# Fitting an antibody to a Bacillales transcriptional regulator

How can one binding surface accommodate positive charges, small polar groups and exposed hydrophobic side chains, all close together? Charged and polar groups need partners to replace the water they lose, while hydrophobic ones need a cover of the right shape. An antibody Fv meets this mixture at a site of helices and loops on its target, a transcriptional regulator from Bacillales. All structures and binding outcomes here come from computation, and none has been measured.

Target sequence: MIGKNICKIRKKKGLTITELANRAGIAKSYVSNIERDVNKNPSINVIEKIASVLEVDLKTLIDPESANETKLPQLDAEWIDLVNELKESGIKKEEIKEFKTLLEFIKWQNKQ

Starting antibody: VH: QITLKESGPTLVKPTQTLTLTCTFSGFVLTGDYESISWIRQPPGKALEWLASIDSDDDKYYNPSLKSRLTVTKDTSKNQVVLTMTNMDPVDTATYYCARSEGTITAYWGQGTLVTVSS VL: DIQMTQSPSSLSTSVGDRVTITCRASQDIDNALAWYQQKPGKAPKLLIYDASKLQSGVASRFSGSGSGTDFTFTISSLQPEDVATYFCQQSFTQPPTFGQGTKLEIK

Structure prediction before any mutation:
């Protein structure tokens, strides 16, 4: 439940719901709907804004068990090794957008 | 059974200050998610949100009207009070108070028509 | 402020017809949109919240869809008691803002 995760982390960091909402640029009432699980499907953009204010990765909000970077659900050691090799090879964060574009192209090709 | 009722003058002269009271029952404004809003509707026109106050005493005002509006609450009396200064004939409208739980505004008062004229 | 533009401003159709009303936000409001019904002399009645969720006690012929900037309200089969004005409202950012309304009549 993403709303419960948001609420737990917010309180652990000592933030009021008002402070979270103000810093996220979202109405307090809308954040309240998310925390109460009335709105179970906030957009990825909203979740990212909240994660940024809480200073946590998006994955921490969606799945608390993934808060440990070594505990990715459904990823085996081979995928984790690949990610680590890419990171150690000097790939910059700015280049990640280019990788995502290439990945989308590959996905499109495989559907043919 | 949640109810809200607006009370106050129905006729106000230009330049006077309007004071409206929302008296509610069936809930208390002490939860983390509840608020009372004031919304008005000129005859035949769209709804316009004016102000809200929540259980944390956070207050929000329509920016175009902010200098004229004050909202307060008295939780011991289950009342929320709106004050609007310098009334003008264009402010003639039905004024509603409404209760929201988060973004869900399901309970409205019956409204009170306030006429501003000489 | 986020402007909400409804279309059409008025609509006249027959009992049993499918009715569609649209609401466009001037910027992305996620799913923070509500639809209200208002009959003459009455306060608005909440029908739909979070763009698509039906309020308790509201007939299932009413539905809503959309996200971001473009939203649609639908009455699947118009009934005589549905004659009213319908408004959308955003609640993503302060201040909440309303559409100008769509007056629905029966031929």
């Amino acid at each position: 439940m993403i709303g419960k995760n948001i609420c737990k982390i917010r309180k652990k960091k000592g933030l009021t719901i008002t402070e979270l909402a103000n810093r996220a640029g979202i109405a307090k009432s809308y954040v309240s709907n998310i925390e109460r699980d009335v709105n179970k499907n906030p957009s990825i953009n909203v979740i990212e804004k909240i994660a940024s204010v809480l200073e946590v990765d998006l994955k921490t909000l969606i799945d608390p068990e993934s808060a440990n970077e070594t505990k990715l659900p459904q990823l085996d050691a081979e995928w984790i090794d690949l990610v680590n090799e890419l990171k150690e090879s000097g790939i910059k964060k700015e280049e990640i957008k280019e990788f995502k574009t290439l990945l989308e192209f590959i996905k499109w090709q495989n559907k043919q | 059974q949640i109810t809200l009722k607006e009370s106050g003058p129905t006729l106000v002269k230009p330049t006077q200050t309007l004071t409206l009271t929302c008296t509610f029952s069936g809930f208390v404004l002490t939860g983390d998610y509840e608020s009372i809003s004031w919304i008005r509707q000129p005859p035949g026109k769209a709804l316009e949100w004016l102000a809200s106050i929540d259980s944390d005493d956070d207050k929000y005002y329509n920016p175009s009207l902010k200098s004229r509006l004050t909202v307060t609450k008295d939780t011991s009396k289950n009342q929320v009070v709106l004050t609007m200064t310098n009334m003008d004939p264009v402010d003639t409208a039905t004024y509603y108070c409404a209760r929201s739980e988060g973004t869900i505004t399901a309970y409205w008062g019956q409204g009170t028509l306030v006429t501003v004229s000489s | 402020d986020i402007q909400m533009t409804q279309s059409p401003s008025s609509l006249s159709t027959s009992v049993g017809d499918r009715v569609t009303i649209t609401c466009r936000a001037s910027q992305d409001i996620d799913n923070a949109l509500a639809w209200y019904q208002q009959k003459p002399g009455k306060a608005p009645k909440l029908l739909i919240y979070d763009a698509s969720k039906l309020q308790s006690g509201v007939a299932s012929r009413f539905s809503g869809s959309g996200s971001g900037t473009d939203f649609t309200f639908t009455i699947s089969s118009l009934q005589p008691e549905d004659v009213a004005t319908y408004f959308c409202q955003q609640s993503f950012t302060q201040p909440p803002t309303f559409g100008q309304g769509t007056k629905l009549e029966i031929k």

HC and LC mark the antibody's heavy and light chains, and numbering runs sequentially along each chain rather than following an antibody scheme.

In the starting model, HC Asp54, Asp56 and Asp58 form salt bridges with target Lys28, while HC Tyr33 and Glu101 meet target Arg36. Target Tyr30 lies among HC Thr103 and LC Asp30, Asn31, Ala32 and Phe92. Each variant is built on and compared with the best design so far, called the template.

## Around target Tyr30 and Lys28

What happens with HC Thr103Ile + LC Ala32Arg + LC Asp50Trp + LC Lys53Arg?

Computed binding goes down sharply, and the starting design remains the template. Before the change, HC Thr103 hydrogen-bonds to target Asn33 and, like LC Ala32, rests against target Tyr30. LC Asp50 grazes the site, and LC Lys53 hydrogen-bonds to the backbone of target Val38. The variant cannot be placed reliably on the target, so its contacts are unknown. Crowding and the loss of a hydroxyl are plausible causes, but no single substitution can be blamed.

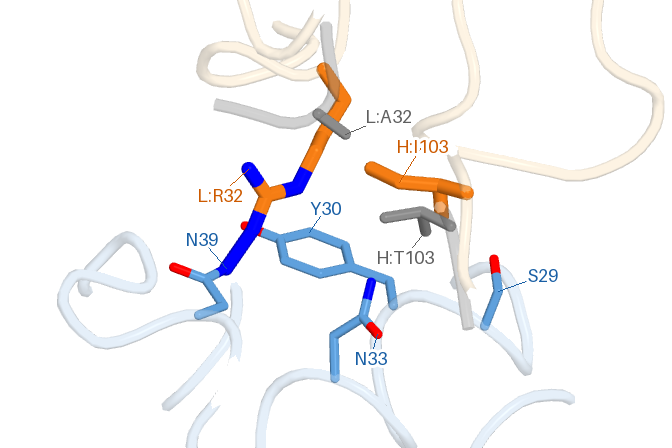
HC Thr103Ile and LC Ala32Arg are shown near target Ser29, Tyr30, Asn33 and Asn39, with old side chains gray, new ones orange and target residues blue. Dashes in these pictures mark polar contacts in a single prediction; the text counts only contacts that most of the models share.

How does HC Gly31Lys + HC Glu34Ile + HC Tyr60Phe + LC Pro96Phe fare?

Predicted affinity increases, and all four substitutions enter the template. HC Tyr60 only skimmed target Thr18 and Lys28, whereas phenylalanine settles against the lysine. LC Phe96 reaches target Ala27, where proline had no lasting contact. HC positions 31 and 34 have no stable target partner before or after, and HC Thr103 loses its packing and backbone hydrogen bond with target Asn33. The new ring contacts may explain the gain, though this variant cannot apportion the credit.

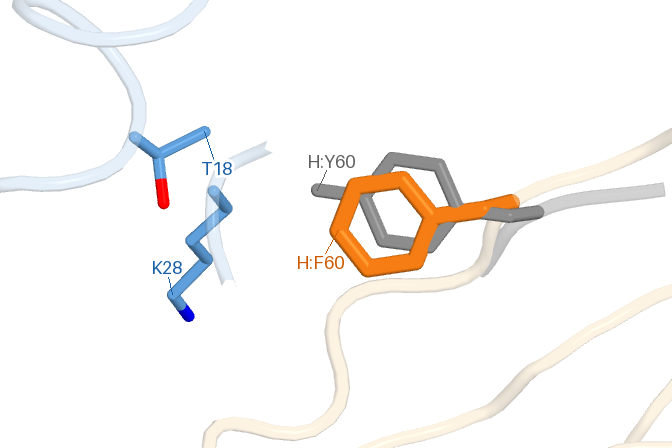
HC Tyr60Phe is shown beside target Thr18 and Lys28.

## CDR-H3 and the light-chain loops

What does HC Ala106Gly do?

Computed binding stays about level, so the template keeps alanine. Neither residue holds a contact with the target. HC Thr103 regains its packing and backbone hydrogen bond with target Asn33, which suggests that these particular contacts add little.

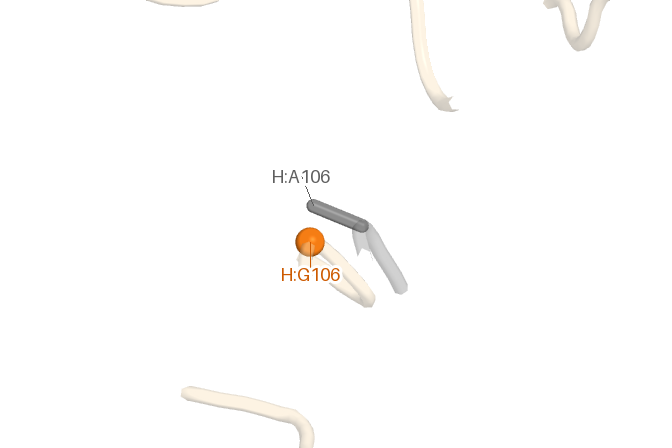
HC Ala106Gly is shown with no target residue close enough to draw.

What is the effect of LC Thr93Ile?

Predicted affinity is essentially unchanged, and the substitution is not kept. Threonine brushes target Gly25, Ile26 and Ala27, and isoleucine brushes only the first two, so the more hydrophobic side chain apparently finds little to bury itself against. Elsewhere, HC Thr103 again leans on target Asn33.

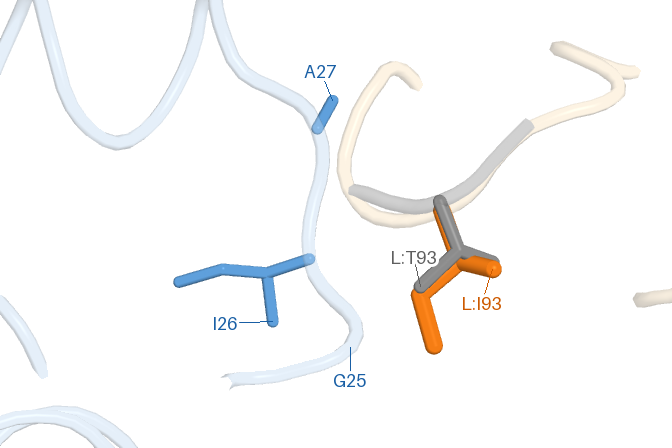
LC Thr93Ile appears alongside target Gly25, Ile26 and Ala27.

How does LC Ala32Val compare with the template?

It comes out ahead in the prediction and is carried forward. Both side chains lie against target Tyr30, and valine's extra methyl groups probably cover the ring more fully. LC Thr93 also gains a hydrogen bond to the backbone of target Gly25. The improvement comes even though HC Glu101 loses its salt bridge to target Arg36 and LC Asp30 its hydrogen bonds to target Ser43.

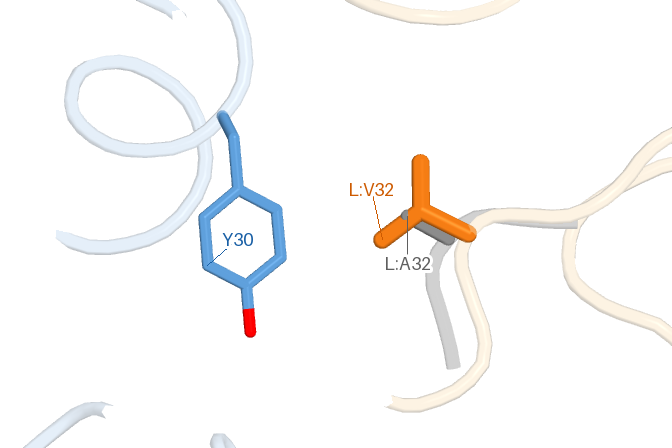
LC Ala32Val is drawn next to target Tyr30.

What follows from LC Gln94Asn?

The prediction hardly moves, and glutamine stays. It has no persistent target contact, and the shorter asparagine only grazes target Ala27. Neither amide finds a hydrogen-bonding partner on the target.

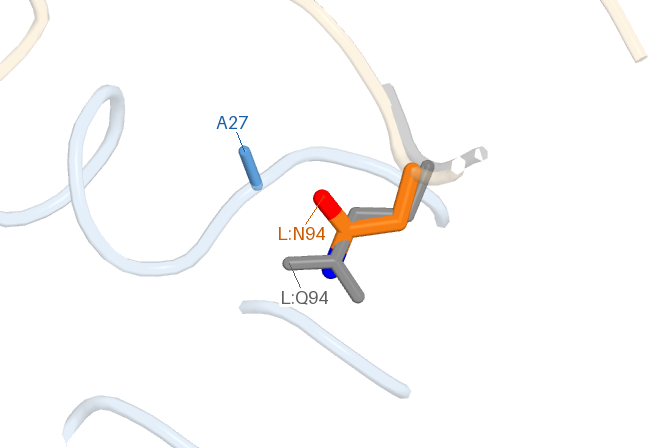
LC Gln94Asn is shown near target Ala27.

What does HC Ala106Gly do now that the template carries LC Val32?

Computed binding again holds steady, and the template is unchanged. This CDR-H3 position still makes no lasting contact with either residue, so its methyl group seems unimportant in both backgrounds.

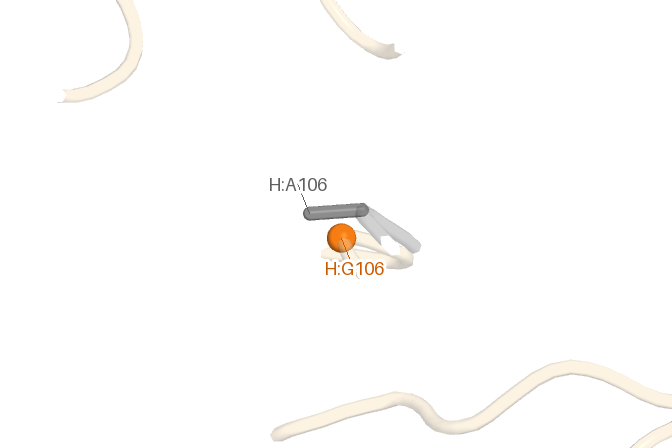
HC Ala106Gly appears without any target residue in drawing range.

## Where CDR-H2 and CDR-L3 meet the target

What comes of HC Phe60Ser?

It is predicted to diminish binding, so phenylalanine is retained. The ring lies against target Lys28, a contact that serine does not maintain. Lysine has a hydrocarbon stem beneath its charged tip, and a broad ring can plausibly shelter it in a way that a small polar side chain cannot.

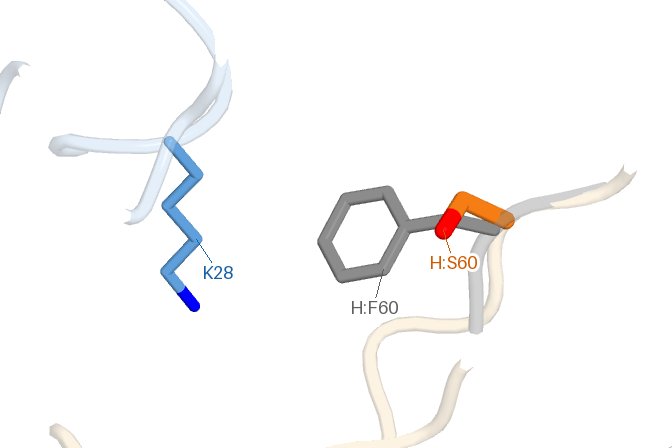
HC Phe60Ser is drawn beside target Lys28.

Where does HC Thr30Ser + HC Ile34Glu + HC Asp58His + LC Phe96Lys leave the design?

It comes out far behind in the prediction and is discarded. In the template, HC Asp58 hydrogen-bonds to target Thr18 and pairs with target Lys28, LC Phe96 covers target Ala27, and HC positions 30 and 34 make no stable contact. No dependable bound structure emerges for the variant. Removing an acid and adding a lysine near a positive target residue could both hurt, but their effects cannot be separated here.

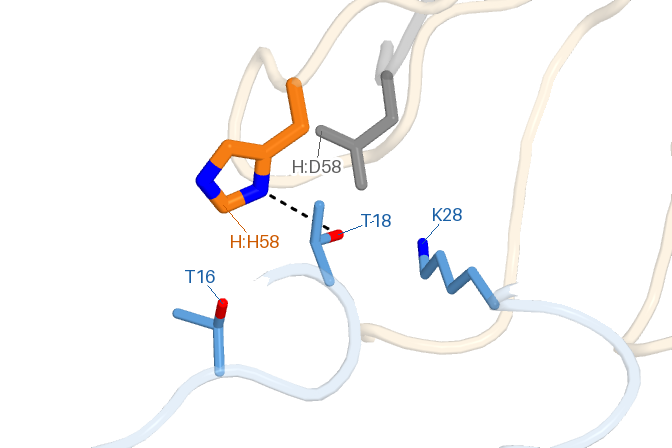
HC Asp58His is shown with target Thr16, Thr18 and Lys28.

What about LC Phe96Leu?

Predicted affinity decreases steeply, and the template keeps phenylalanine. Leucine fails to hold the ring's contact with target Ala27, and a hydrogen bond from LC Asp28 to target Asn45 also disappears. Hydrophobic character alone seems insufficient at this position, where the reach or flat shape of the ring probably matters.

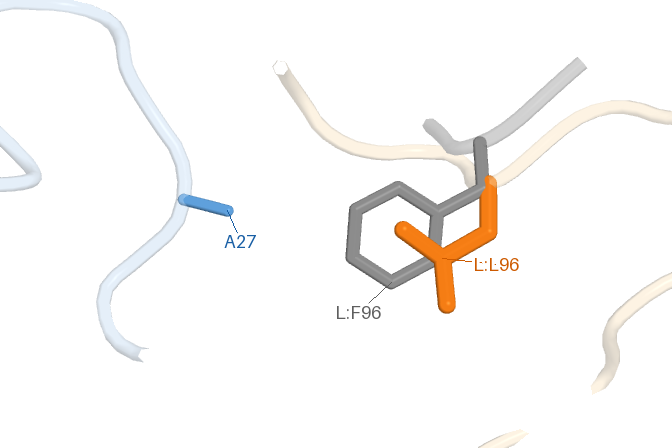
LC Phe96Leu appears next to target Ala27.

How does the design respond to HC Asp58Asn?

The substitution is computed to be strongly unfavorable and is dropped. Asparagine keeps the hydrogen bond to target Thr18 but cannot form the salt bridge to target Lys28, and HC Asp56 loses its own bridge as well. A new backbone hydrogen bond from HC Asp32 to that lysine and new contact between HC Phe60 and target Thr18 do not compensate. Because aspartate and asparagine are so similar in shape, charge is the likely cause.

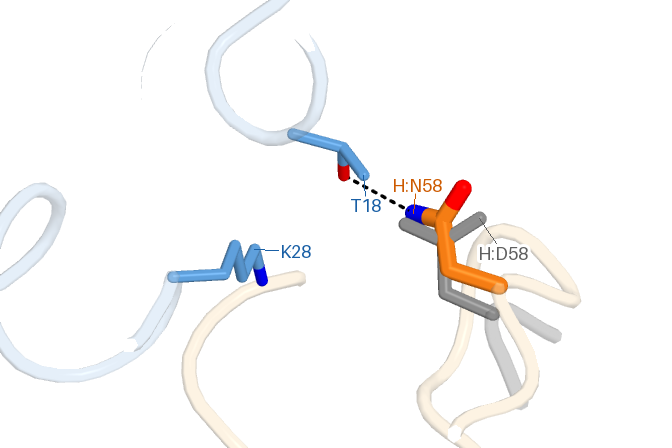
HC Asp58Asn is drawn with target Thr18 and Lys28.

What is the result of HC Tyr33Met + HC Phe60Asn + HC Gly102Pro + LC Phe92Tyr?

Computed binding goes down a long way, and none of these is kept. HC Met33 trades the tyrosine's contact with target Arg36 for target Lys28 and Ser32. HC Pro102 presses against target Ser29, which glycine only skimmed. LC Tyr92 preserves the phenylalanine's contacts and adds a hydrogen bond to target Lys49. However, HC Asn60 loses hold of target Lys28, and HC Thr103 comes away from target Tyr30. Losing the HC Phe60 ring may contribute, as it did with serine, but this variant does not isolate that effect.

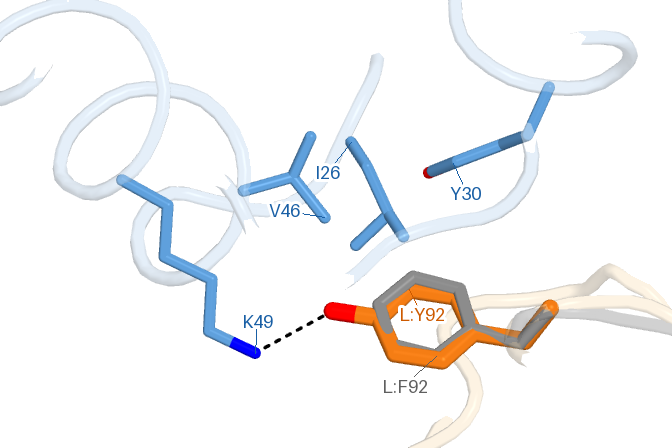
LC Phe92Tyr is shown among target Ile26, Tyr30, Val46 and Lys49.

What does HC Asp56Lys change?

Predicted affinity decreases, so aspartate remains. Its salt bridge to target Lys28 is lost, and the new lysine finds no stable partner. As with HC Asp58Asn, the result suggests that this part of the target prefers negative charge opposite it.

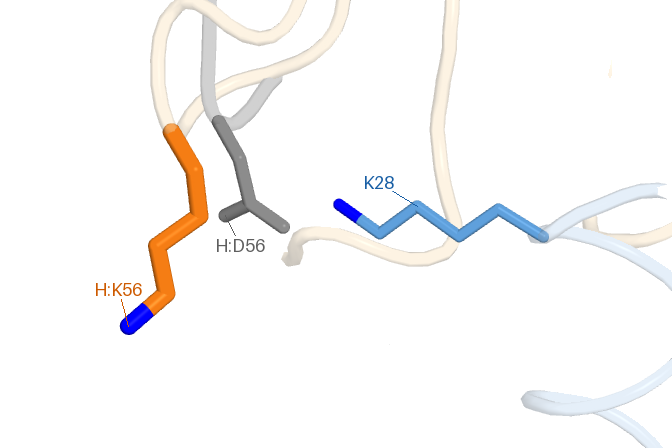
HC Asp56Lys appears beside target Lys28.

## The rim of the site

How does HC Tyr33His turn out?

It is computed to be roughly neutral and is not adopted. Histidine keeps the tyrosine's contact with target Arg36 and adds hydrogen bonds to target Ser32 and Arg36. These may do little more than replace bonds that the same groups would make with water.

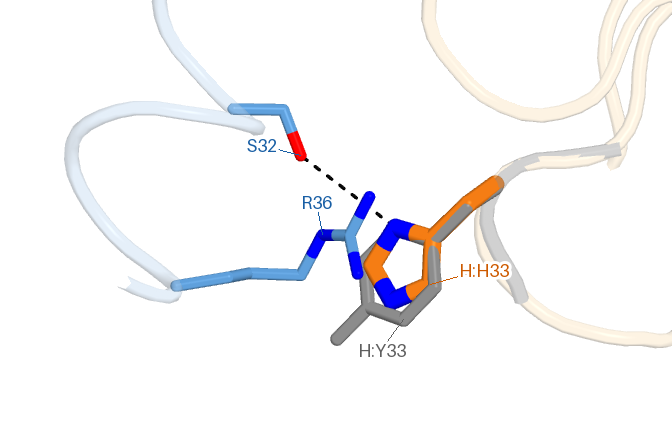
HC Tyr33His is drawn near target Ser32 and Arg36.

What happens with LC Thr93Ala?

It is predicted to boost binding and joins the template. Threonine's hydrogen bond to the backbone of target Gly25 is lost, and alanine only lightly touches target Gly25, Ile26 and Ala27, so the contacts do not explain the gain. Since isoleucine was level with threonine in an earlier template, one possibility is that a small, unbranched residue sits more easily here than either branched one.

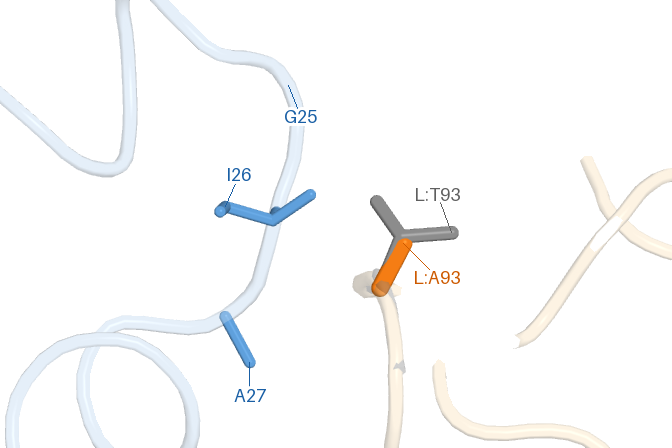
LC Thr93Ala is shown alongside target Gly25, Ile26 and Ala27.

## The loops around target Tyr30 and Ala27

What is the effect of LC Asp30Thr?

Computed binding goes down greatly, and the template keeps aspartate. LC Asp30 hydrogen-bonds to target Tyr30 and nestles against both it and target Ser43. Threonine makes only glancing contact with these residues and target Val46, and the hydrogen bond between LC Asp28 and target Asn45 is lost too. The carboxylate probably offers a reach and geometry that the branched alcohol cannot match.

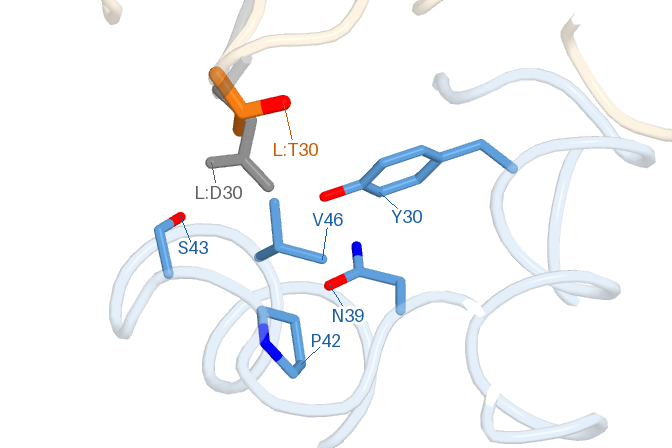
LC Asp30Thr appears with target Tyr30, Asn39, Pro42, Ser43 and Val46.

How does HC Thr103His fare?

It comes out behind in the prediction, so threonine stays. Histidine still hydrogen-bonds to target Asn33 but gives up the close fit against target Ser29 and Tyr30. The position seems to suit a compact residue that can do both jobs. The earlier variant containing HC Ile103 is compatible with this reading, although it carried other substitutions.

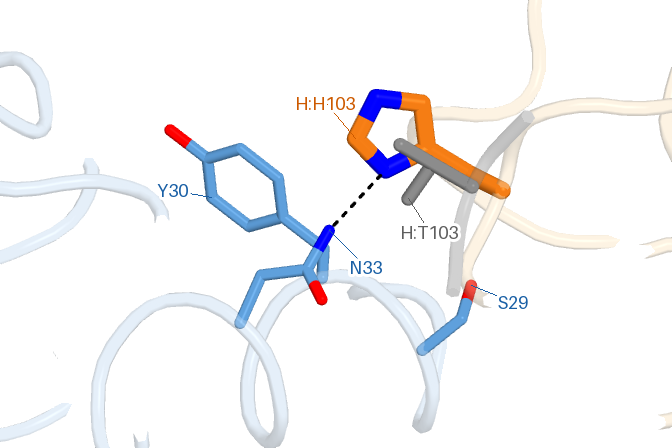
HC Thr103His is drawn beside target Ser29, Tyr30 and Asn33.

What comes of LC Ser91Met?

Predicted affinity is much the same, and serine is retained. Both residues merely brush target Ala27, so methionine's extra length brings no new contact.

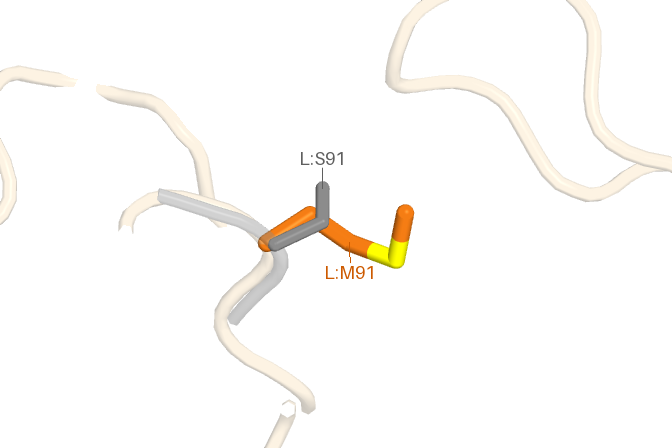
LC Ser91Met is shown with no target residue near enough to include.

## The interface as a whole

The best design overall is the template that emerges from LC Thr93Ala. Relative to the start, it carries HC Gly31Lys + HC Glu34Ile + HC Tyr60Phe + LC Ala32Val + LC Thr93Ala + LC Pro96Phe. It comes out far ahead of the starting antibody in the prediction, and its interface is modelled with confidence.

Final antibody: VH: QITLKESGPTLVKPTQTLTLTCTFSGFVLTKDYISISWIRQPPGKALEWLASIDSDDDKFYNPSLKSRLTVTKDTSKNQVVLTMTNMDPVDTATYYCARSEGTITAYWGQGTLVTVSS VL: DIQMTQSPSSLSTSVGDRVTITCRASQDIDNVLAWYQQKPGKAPKLLIYDASKLQSGVASRFSGSGSGTDFTFTISSLQPEDVATYFCQQSFAQPFTFGQGTKLEIK

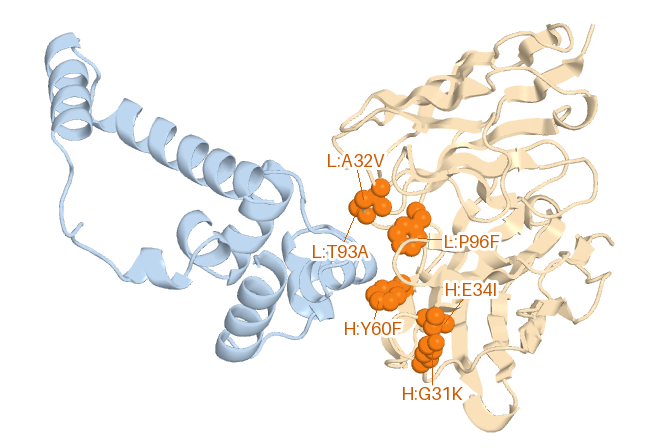
The whole final complex is shown with the target pale blue, the antibody pale orange and the side chains that differ from the start as orange spheres.

What does this target want from a binder?

Around target Lys28, the predictions favor acids together with an aromatic ring. HC Asp58, which also hydrogen-bonds to target Thr18, and HC Asp56 supply negative charge, while HC Phe60 supplies the ring. HC Asp54 also pairs with the lysine but is never varied. Next door, target Ala27 is best served by phenylalanine at LC 96.

Around target Tyr30, the predictions favor a close fit with well-placed polar groups: aspartate at LC 30, valine at LC 32 and threonine at HC 103. LC Phe92 covers target Ile26, Tyr30 and Val46, though its contribution is not tested alone. At the rim, a small alanine is preferred at LC 93, while the substitutions tried singly at HC 33, HC 106, LC 91 and LC 94 make little difference.

The predictions argue against neutralizing or reversing the acids facing target Lys28, removing the rings at HC 60 and LC 96, and loosening the fit around target Tyr30. They also give no reason to chase extra hydrogen bonds at the rim, where computed binding can stay level when bonds are added and go up when one is lost.